Interviewer: The target is a TIGR02391 family protein from the bacterium Actinoplanes abujensis, and the binder is a 66-residue minibinder. Both are numbered from the first residue shown.
Target sequence: MTAPTPPSPALNALADRASGAGLSAAPYVRSEHYASAVFESVKAVVNRVKSMTGLDSDGVPLMNQAFSVQNPRLVLGGAGTTTERNMQAGYRELFVGAVQAIRNTSAHEPLGVMEVNEAFELLGLASLLMRLLDGAAPSS
Starting binder: MTKEEKLEALEELAEIIKKEAEDIERKRKELKEKGYSDEEIRKALKEEVKRDKEDDTELIRYILRQ

Co-folded model of the target and the binder:
Amino acid sequence: MTAPTPPSPALNALADRASGAGLSAAPYVRSEHYASAVFESVKAVVNRVKSMTGLDSDGVPLMNQAFSVQNPRLVLGGAGTTTERNMQAGYRELFVGAVQAIRNTSAHEPLGVMEVNEAFELLGLASLLMRLLDGAAPSS
Amino acid sequence: MTKEEKLEALEELAEIIKKEAEDIERKRKELKEKGYSDEEIRKALKEEVKRDKEDDTELIRYILRQ
Repeated sequence: MTAPTPPSPALNALADRASGAGLSAAPYVRSEHYASAVFESVKAVVNRVKSMTGLDSDGVPLMNQAFSVQNPRLVLGGAGTTTERNMQAGYRELFVGAVQAIRNTSAHEPLGVMEVNEAFELLGLASLLMRLLDGAAPSS
Repeated sequence: MTKEEKLEALEELAEIIKKEAEDIERKRKELKEKGYSDEEIRKALKEEVKRDKEDDTELIRYILRQ
């Protein structure tokens, strides 16, 4: 984390772990684990936004309030230029979409079959959102 | 990779993402306590945030190509 790392340390750790643990053989049980991991990652994003802002709202209203262009509680990347304000509005919509598409869908439907590559793609979105929050500046 | 192996990798990646965020928040708190402004903190952590982003992306790309 402190110096540029080759991509291989994390990949090596994953490869080593992949040879070890016996997880369920049944596709439905694996699908439940995929969905759970994705849901918990997006829930962690939501909880982090609450923590960083102190807002009492949740879900979509929380994201619109936190990343408001006119009265932001979290500034993504900066606030000085029109480009930065447009990026704020665009990234706000990504947070809104993740809540609607990932957290709300998982919470409302029975755990259905989720394919593993879909889970990684959704986790990639959660990663992007977390990295945006890492660079965010609280605003009062 | 088998589906079981991908599940383990997915769970580990989820923990990595969370841990990266916790480390950044710890560092932000430390700098805030030293009196740095939020903008100064953002600039000080910018390269670490960039590396975390790249690492996450590379892991996901590697797994999706399997």
What does the site look like?

Designer: It is mostly helical. Target residues Ala10 to Ala21 line one side, Val116 to Gly135 another, with Tyr34, Ala37 and Arg48 nearby. Greasy side chains such as Leu14, Phe120, Leu123 and Met130 sit among charged ones: Arg17, Arg48, Arg131 and Asp134. Everything here, structures and binding effects alike, is calculated; none of it is measured. The model finds no reliable placement for the starting binder, so its contacts are unknown.

Interviewer: Take that start as the parent. How would Ile60 to Val, Tyr62 to Pro and Ile63 to His, all in binder helix 2, change its engagement with the target?

Designer: They are predicted to weaken it, so the parent stays. Neither version has a placement to trust, so contacts can't explain the result. One inference is that Pro62 disturbs the helix, since proline lacks the backbone hydrogen that helices use, but the three edits can't be separated.

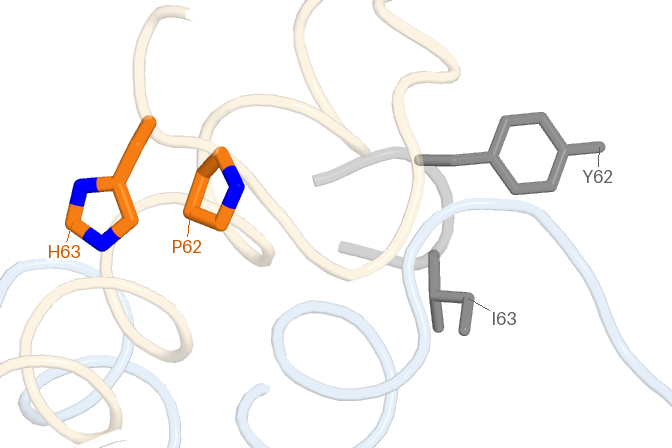
Ile63 to His and Tyr62 to Pro on the binder, old side chains gray and new ones orange, with no target residue (blue elsewhere) close enough to be drawn. Dashes in these pictures mark polar contacts in a single prediction; the discussion ignores those that don't recur across predictions.

Interviewer: Next, Glu4 to Gln and Leu13 to Ala in helix 1, with Val49 to Tyr and Tyr62 to Glu in helix 2. Would you expect them to loosen the binder's hold?

Designer: Yes, the predicted hold loosens, and the parent is kept. The mutant drops a charge at 4, trims greasy bulk at 13, adds an aromatic ring at 49 and trades one for a charge at 62. With no dependable placement before or after, nothing shows which edit matters.

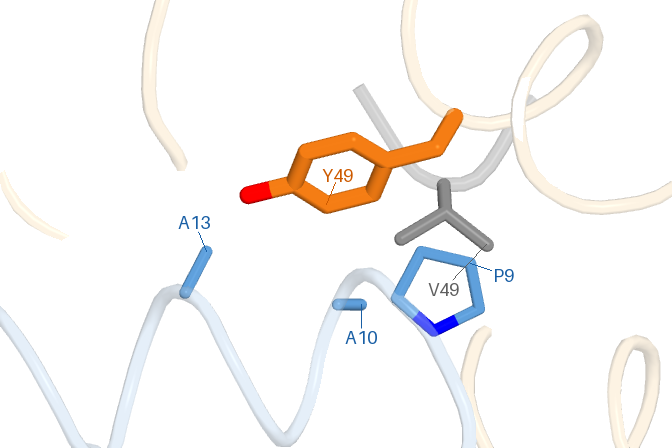
Val49 to Tyr, with target residues Pro9, Ala10 and Ala13.

Interviewer: Claim: the mutant with Asp38 to Asn, Arg42 to Val and Asp55 to Gln, all in helix 2, is a better binder than the parent. Agree or disagree?

Designer: Disagree; it is predicted to bind worse, and the parent remains. All three edits remove a charge, two negative and one positive. Lost charge may be the trouble, but that is only an inference, because the contacts are unresolved on both sides.

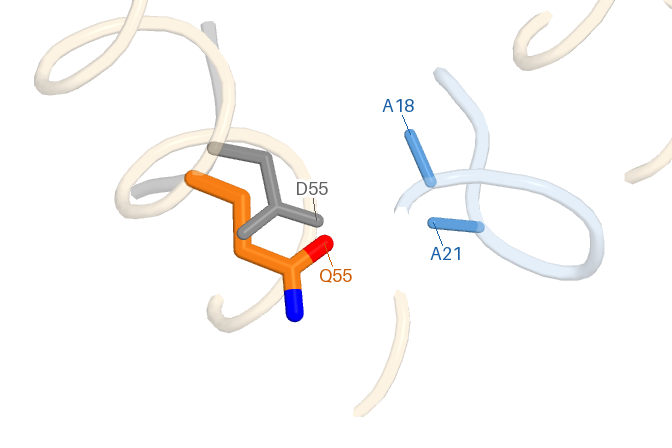
Asp55 to Gln, with target residues Ala18 and Ala21.

Interviewer: Does Ile60 to Trp, a single edit in helix 2, strengthen how the binder holds onto the target?

Designer: No, predicted binding gets weaker, and the parent stands. Here the edit is alone, so the effect belongs to it. Tryptophan is far bulkier than isoleucine and may not fit where Ile60 sits, though no trustworthy contacts exist to confirm that.

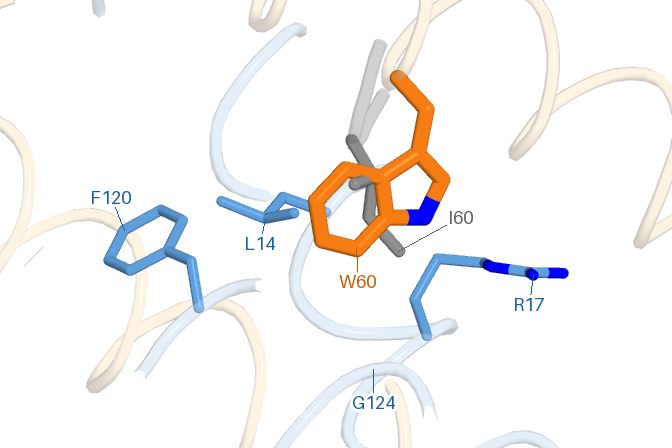
Ile60 to Trp, with target residues Leu14, Arg17, Phe120 and Gly124.

Interviewer: Asp38 to Ala, also alone. What would you expect it to do to the strength of binding, if anything?

Designer: Probably nothing; the prediction is about equal, and the parent is unchanged. Alanine removes the charge and most of the side chain. That suggests Asp38 contributes little, though again there is no reliable placement to inspect.

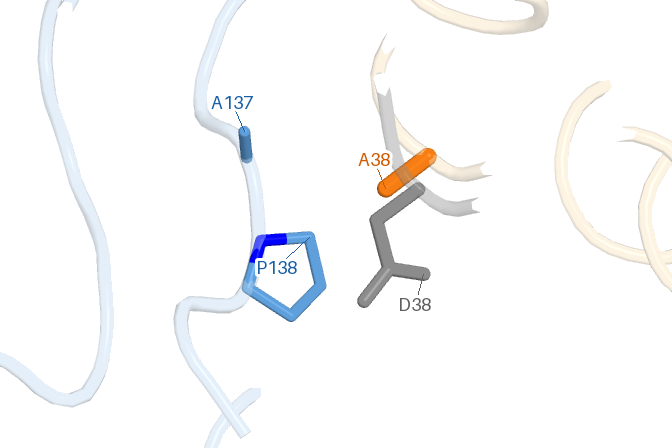
Asp38 to Ala, with target residues Ala137 and Pro138.

Interviewer: Four edits now: Glu12 to Arg in helix 1, and Asp52 to Asn, Asp56 to Glu and Leu59 to Ile in helix 2. How do they change engagement?

Designer: They are predicted to strengthen it greatly, and this mutant becomes the parent. A confident placement now appears. Arg12 lies against the target's Leu14, Ala18 and Leu23, and Ile59 against Leu14. Asn52 just grazes Arg131, while Glu56 hydrogen-bonds to Ser127 and forms a salt bridge with Arg131. Glu56 is negative opposite a positive residue, a plausible help, but the four edits share the credit.

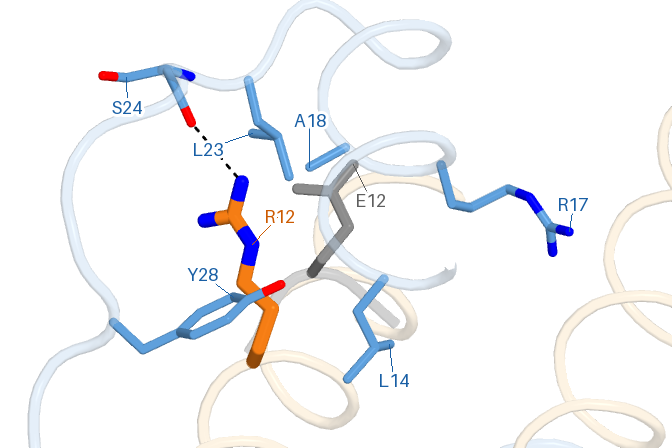
Glu12 to Arg, with target residues Leu14, Arg17, Ala18, Leu23, Ser24 and Tyr28.

Interviewer: On that parent, would Ile24 to Met and Glu25 to Met in helix 1, plus Arg42 to Met and Glu56 to Lys in helix 2, loosen the hold?

Designer: Yes, by a large margin in the prediction, so the parent stays. In the parent, Ile24 rests on the target's Asp134, Glu25 pairs with Arg48, Arg42 lightly meets Gly135 and Ala137, and Glu56 holds Ser127 and Arg131. The mutant has no dependable placement. Lys56 would bring positive charge towards Arg131, a likely problem, but the edits came together.

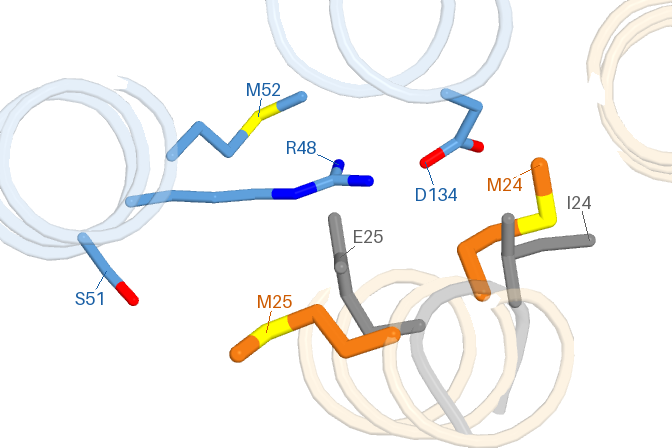
Glu25 to Met and Ile24 to Met, laid onto the parent's pose, with target residues Arg48, Ser51, Met52 and Asp134.

Interviewer: Claim: Glu5 to Tyr, near the start of helix 1, makes a better binder than the parent. Agree?

Designer: Disagree; it is predicted to bind far worse, and the parent is kept. The edit stands alone, so position 5 clearly matters to the model. Yet Glu5 has no lasting contact with the target in this parent, and the mutant has no reliable placement. The contacts don't explain the loss.

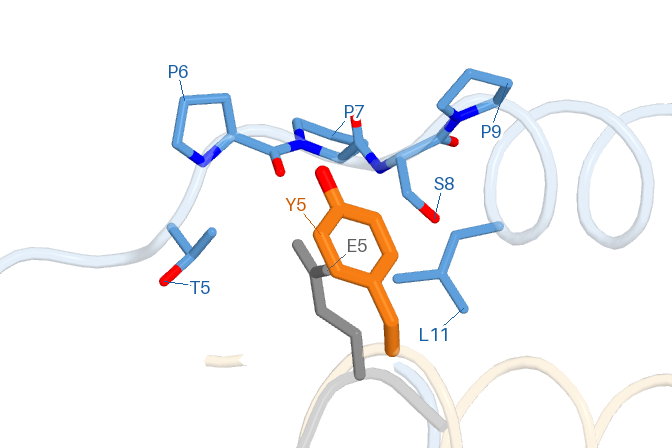
Glu5 to Tyr, laid onto the parent's pose, with target residues Thr5, Pro6, Pro7, Ser8, Pro9 and Leu11.

Interviewer: Does Ile16 to Pro, in the middle of helix 1, strengthen the binder's grip?

Designer: No, the predicted grip becomes far weaker, and the parent stays. Ile16 sits against the target's Leu14 and Arg17. Proline gives up that greasy side chain and also tends to break a helix from within, which probably explains why the confident placement disappears.

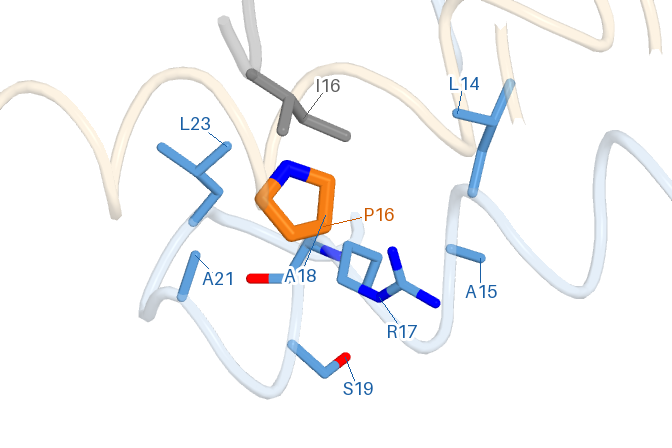
Ile16 to Pro, laid onto the parent's pose, with target residues Leu14, Ala15, Arg17, Ala18, Ser19, Ala21 and Leu23.

Interviewer: And Glu4 to Lys, near the front of helix 1? What would it do to binding strength?

Designer: Probably strengthen it, and by a lot in the prediction; this mutant is the new parent. Oddly, neither Glu4 nor Lys4 keeps a steady contact with the target. Elsewhere, Met1 now meets Leu11, Lys19 meets Ala21 and Asn52 hydrogen-bonds to Arg17, while Arg12 leaves Leu23. Those shifts are modest, and the contacts don't really account for so large a gain.

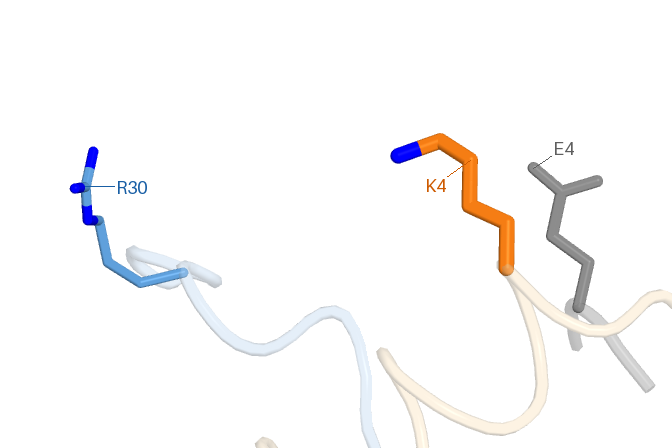
Glu4 to Lys, with target residue Arg30.

Interviewer: How would Ile63 to Ala, in helix 2, change engagement?

Designer: It is predicted to leave it about unchanged, so the parent stays. Ile63 covers the target's Ala10 and Phe120; the smaller Ala63 still reaches Phe120. Lys6 gains a hydrogen bond to Asn117, but Met1 leaves Leu11, Leu13 leaves Leu14, and Arg12 loses its bond to the backbone of Ser24. Those gains and losses may roughly cancel.

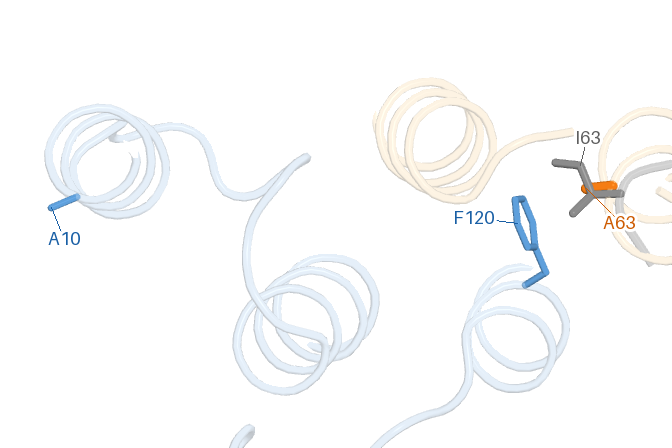
Ile63 to Ala, with target residues Ala10 and Phe120.

Interviewer: Four edits in helix 1: Leu10 to Phe, Ile17 to Thr, Lys19 to Leu and Arg28 to Lys. Do they loosen the hold?

Designer: Yes, the predicted hold loosens greatly, and the parent remains. Leu10 nestles among the target's Tyr34, Ala37, Ala119, Phe120 and Leu123. Ile17 covers Leu123, Ser127 and Met130, and its backbone bonds to Arg131. The side chains of Lys19 and Arg28 bond to the backbones of Ala21 and Asp134. The mutant has no reliable placement. Thr17 would put a more polar group among greasy neighbours, one possible cause among four edits.

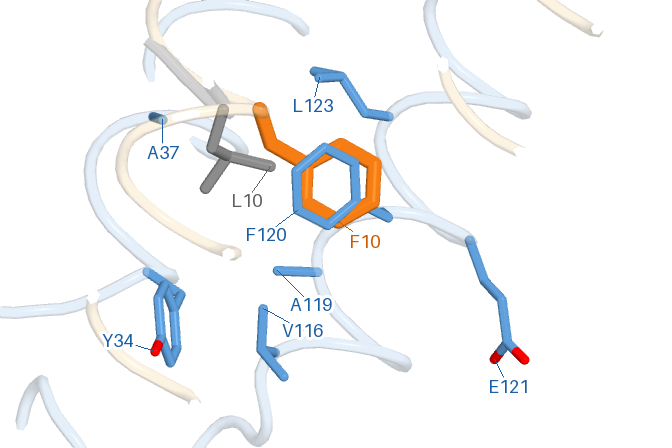
Leu10 to Phe, laid onto the parent's pose, with target residues Tyr34, Ala37, Val116, Ala119, Phe120, Glu121 and Leu123.

Interviewer: Claim: Arg12 to His, Glu15 to Leu, Lys19 to Ile and Glu20 to Tyr, all in helix 1, give a better binder than the parent.

Designer: Disagree; the mutant is predicted to bind worse, and the parent stays. His12 keeps Leu14 but loses the bond to the backbone of Ser24. Leu15 settles more firmly on Leu23 and Tyr28, and Ile19 keeps only Leu23. Glu20 forms salt bridges with Arg17 and Arg131, whereas Tyr20 only brushes Arg131. Losing negative charge beside two arginines is a likely cost, though not an isolated one.

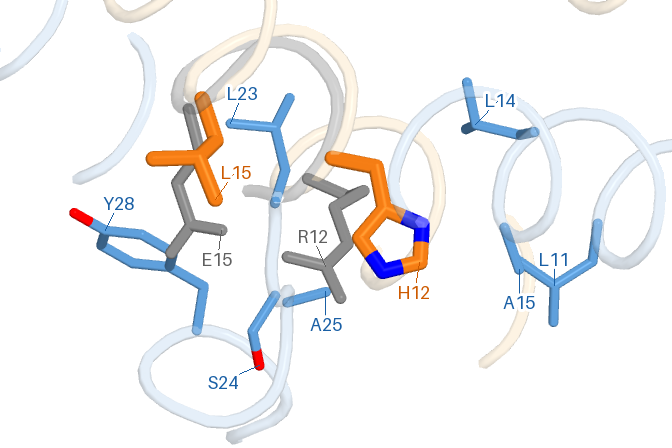
Arg12 to His and Glu15 to Leu, with target residues Leu11, Leu14, Ala15, Leu23, Ser24, Ala25 and Tyr28.

Interviewer: Do Arg12 to Ile and Glu20 to Asp in helix 1, with Tyr62 to Thr in helix 2, strengthen the hold?

Designer: Yes, predicted binding is plainly stronger, and this mutant becomes the parent. Ile12 gives up the bond at Ser24 but covers Leu14, Ala15 and Tyr28, a greasy match that may help. Asp20 keeps its negative charge yet only skims Arg131. Tyr62 had touched Pro9 and Ala10; Thr62 holds nothing steadily. Glu5 now bonds to the backbone of Ser8, and Lys6 to Asn117. The three edits share the credit.

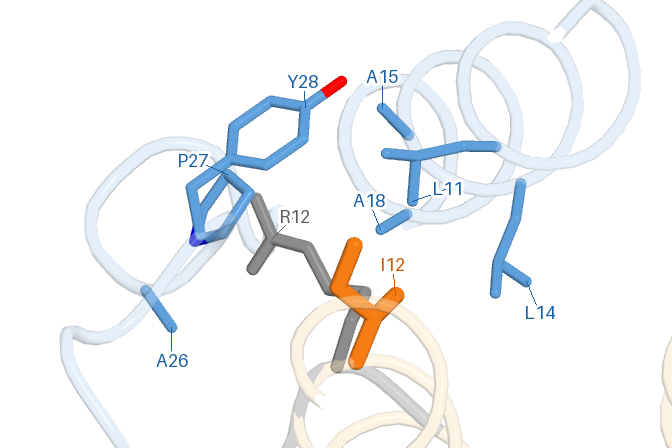
Arg12 to Ile, with target residues Leu11, Leu14, Ala15, Ala18, Ala26, Pro27 and Tyr28.

Interviewer: Now Lys3 to Asn, Glu11 to Leu and Ile12 to Thr in helix 1, with Lys53 to Trp in helix 2. What happens to binding strength?

Designer: Probably a large weakening, by prediction, so the parent is kept. Asn3 nearly loses Tyr34, which Lys3 had covered. Leu11 gains Ala37, and Trp53 keeps Lys53's partners, Leu128 and Arg131. Thr12 holds only Leu14, losing Ala15 and Tyr28, and its more polar side chain probably suits that patch less well. Glu5 and Lys6 also lose their hydrogen bonds. No single edit can be blamed.

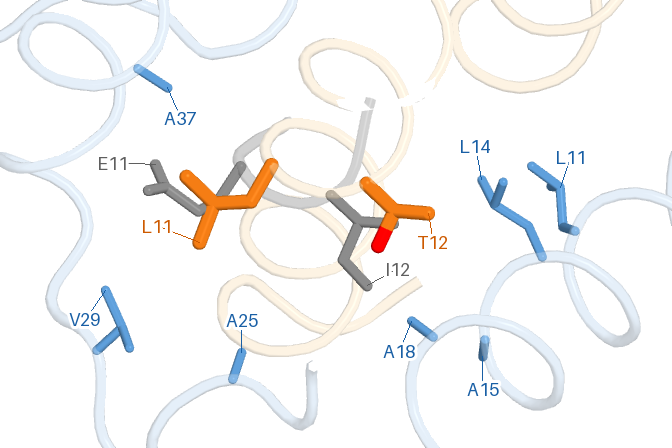
Ile12 to Thr and Glu11 to Leu, with target residues Leu11, Leu14, Ala15, Ala18, Ala25, Val29 and Ala37.

Interviewer: How would Leu10 to Ile, Glu25 to Ile and Arg28 to Lys in helix 1, plus Arg42 to Ser in helix 2, change engagement?

Designer: Predicted engagement is about the same, and the parent stays. Ile10 keeps Tyr34, Phe120 and Leu123, losing only Ala37, as expected from a side chain equally greasy. Ile25 still lies on Arg48 but without Glu25's salt bridge. Lys28 remains near the like-charged Arg48 and still bonds to the target's backbone. Ser42, like Arg42, just grazes Gly135.

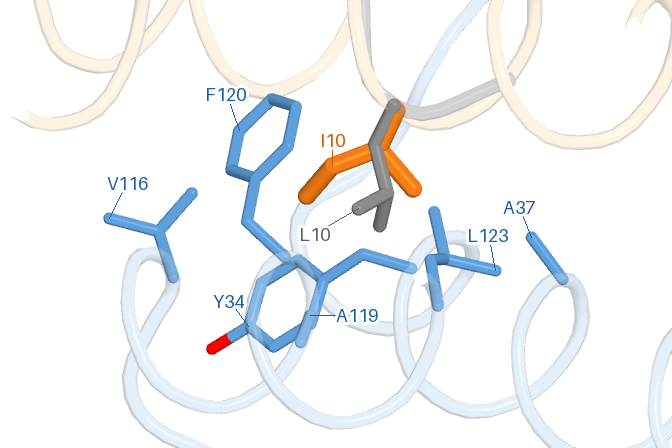
Leu10 to Ile, with target residues Tyr34, Ala37, Val116, Ala119, Phe120 and Leu123.

Interviewer: Would Leu10 to His, Leu13 to His, Ile17 to Leu and Asp20 to Lys, all in helix 1, loosen the hold?

Designer: Yes, and greatly, according to the prediction; the parent remains. Leu10 and Leu13 both press on Phe120 and Leu123, and histidine is a more polar replacement there. Asp20 lies near Arg131, where Lys20 would bring like charge. Either could contribute, but the mutant has no dependable placement and the edits aren't separated.

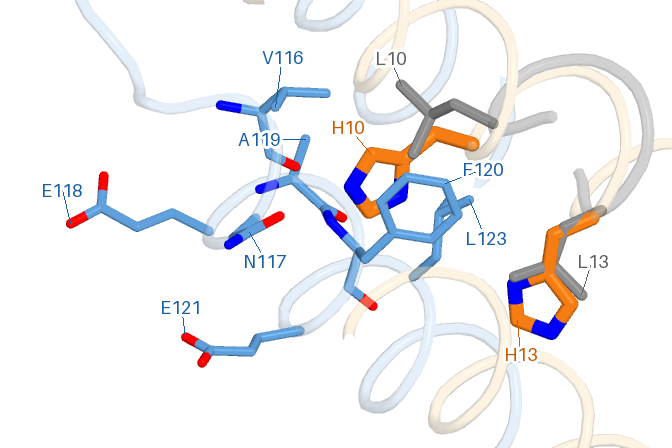
Leu10 to His and Leu13 to His, laid onto the parent's pose, with target residues Val116, Asn117, Glu118, Ala119, Phe120, Glu121 and Leu123.

Interviewer: Claim: Ala9 to Leu and Lys32 to Arg in helix 1, with Leu64 to Ile in helix 2, beat the parent. Agree or disagree?

Designer: Disagree; the prediction is about equal, so the parent stands. Leu9 rests more firmly on Leu11 and Leu14, and Ile64 adds Phe120 to Asn117. Position 32 has no steady contact either way. Against that, Glu5 loses its bond to the Ser8 backbone, and Glu5 and Glu8 both leave Leu11. The gains and losses may offset each other.

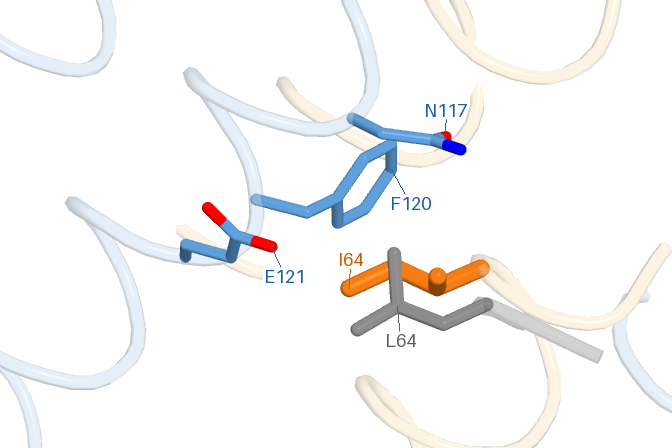
Leu64 to Ile, with target residues Asn117, Phe120 and Glu121.

Interviewer: So which design finishes best?

Designer: The mutant that brought in Ile12, Asp20 and Thr62, building on Lys4, Asn52, Glu56 and Ile59. It is predicted to bind far better than the start, with a confident interface.
Final binder: MTKKEKLEALEILAEIIKKDAEDIERKRKELKEKGYSDEEIRKALKEEVKRNKEDETEIIRTILRQ

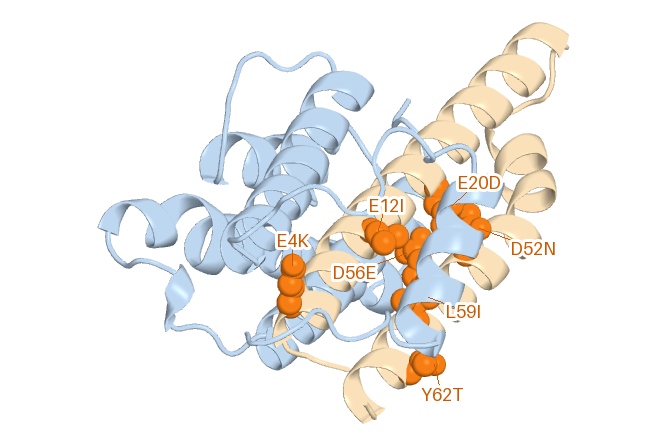
The whole final complex, target pale blue and binder pale orange, with side chains that differ from the start as orange spheres.

Interviewer: What, then, does this target want from a binder?

Designer: The predictions favor a greasy stripe along helix 1. Leu10, Leu13 and Ile17 cover the target's Phe120, Leu123 and Met130, while Ile12 covers Leu14, Ala15 and Tyr28. Isoleucine seems acceptable at 10; the mutants with polar replacements in this stripe fare worse, though always alongside other edits. From helix 2, Ile59 and Ile60 add greasy contact with Leu14 and Phe120, and position 63 tolerates alanine.

Around that stripe, negative side chains suit the target's arginines: Glu56 at Arg131, Asp55 at Arg17 and Glu25 at Arg48. Glu25 may be dispensable, since a mutant with Ile25 holds level. At 20, a negative residue looks safer than tyrosine or lysine, but only grouped edits say so.

The clearest things to avoid, because each was tried alone, are proline at 16 and tyrosine at 5. Tryptophan at 60 also counts against a design, though it was tried only on the start. Lys4 is strongly favored for reasons the contacts don't reveal, so it is better kept as an observation than turned into a rule.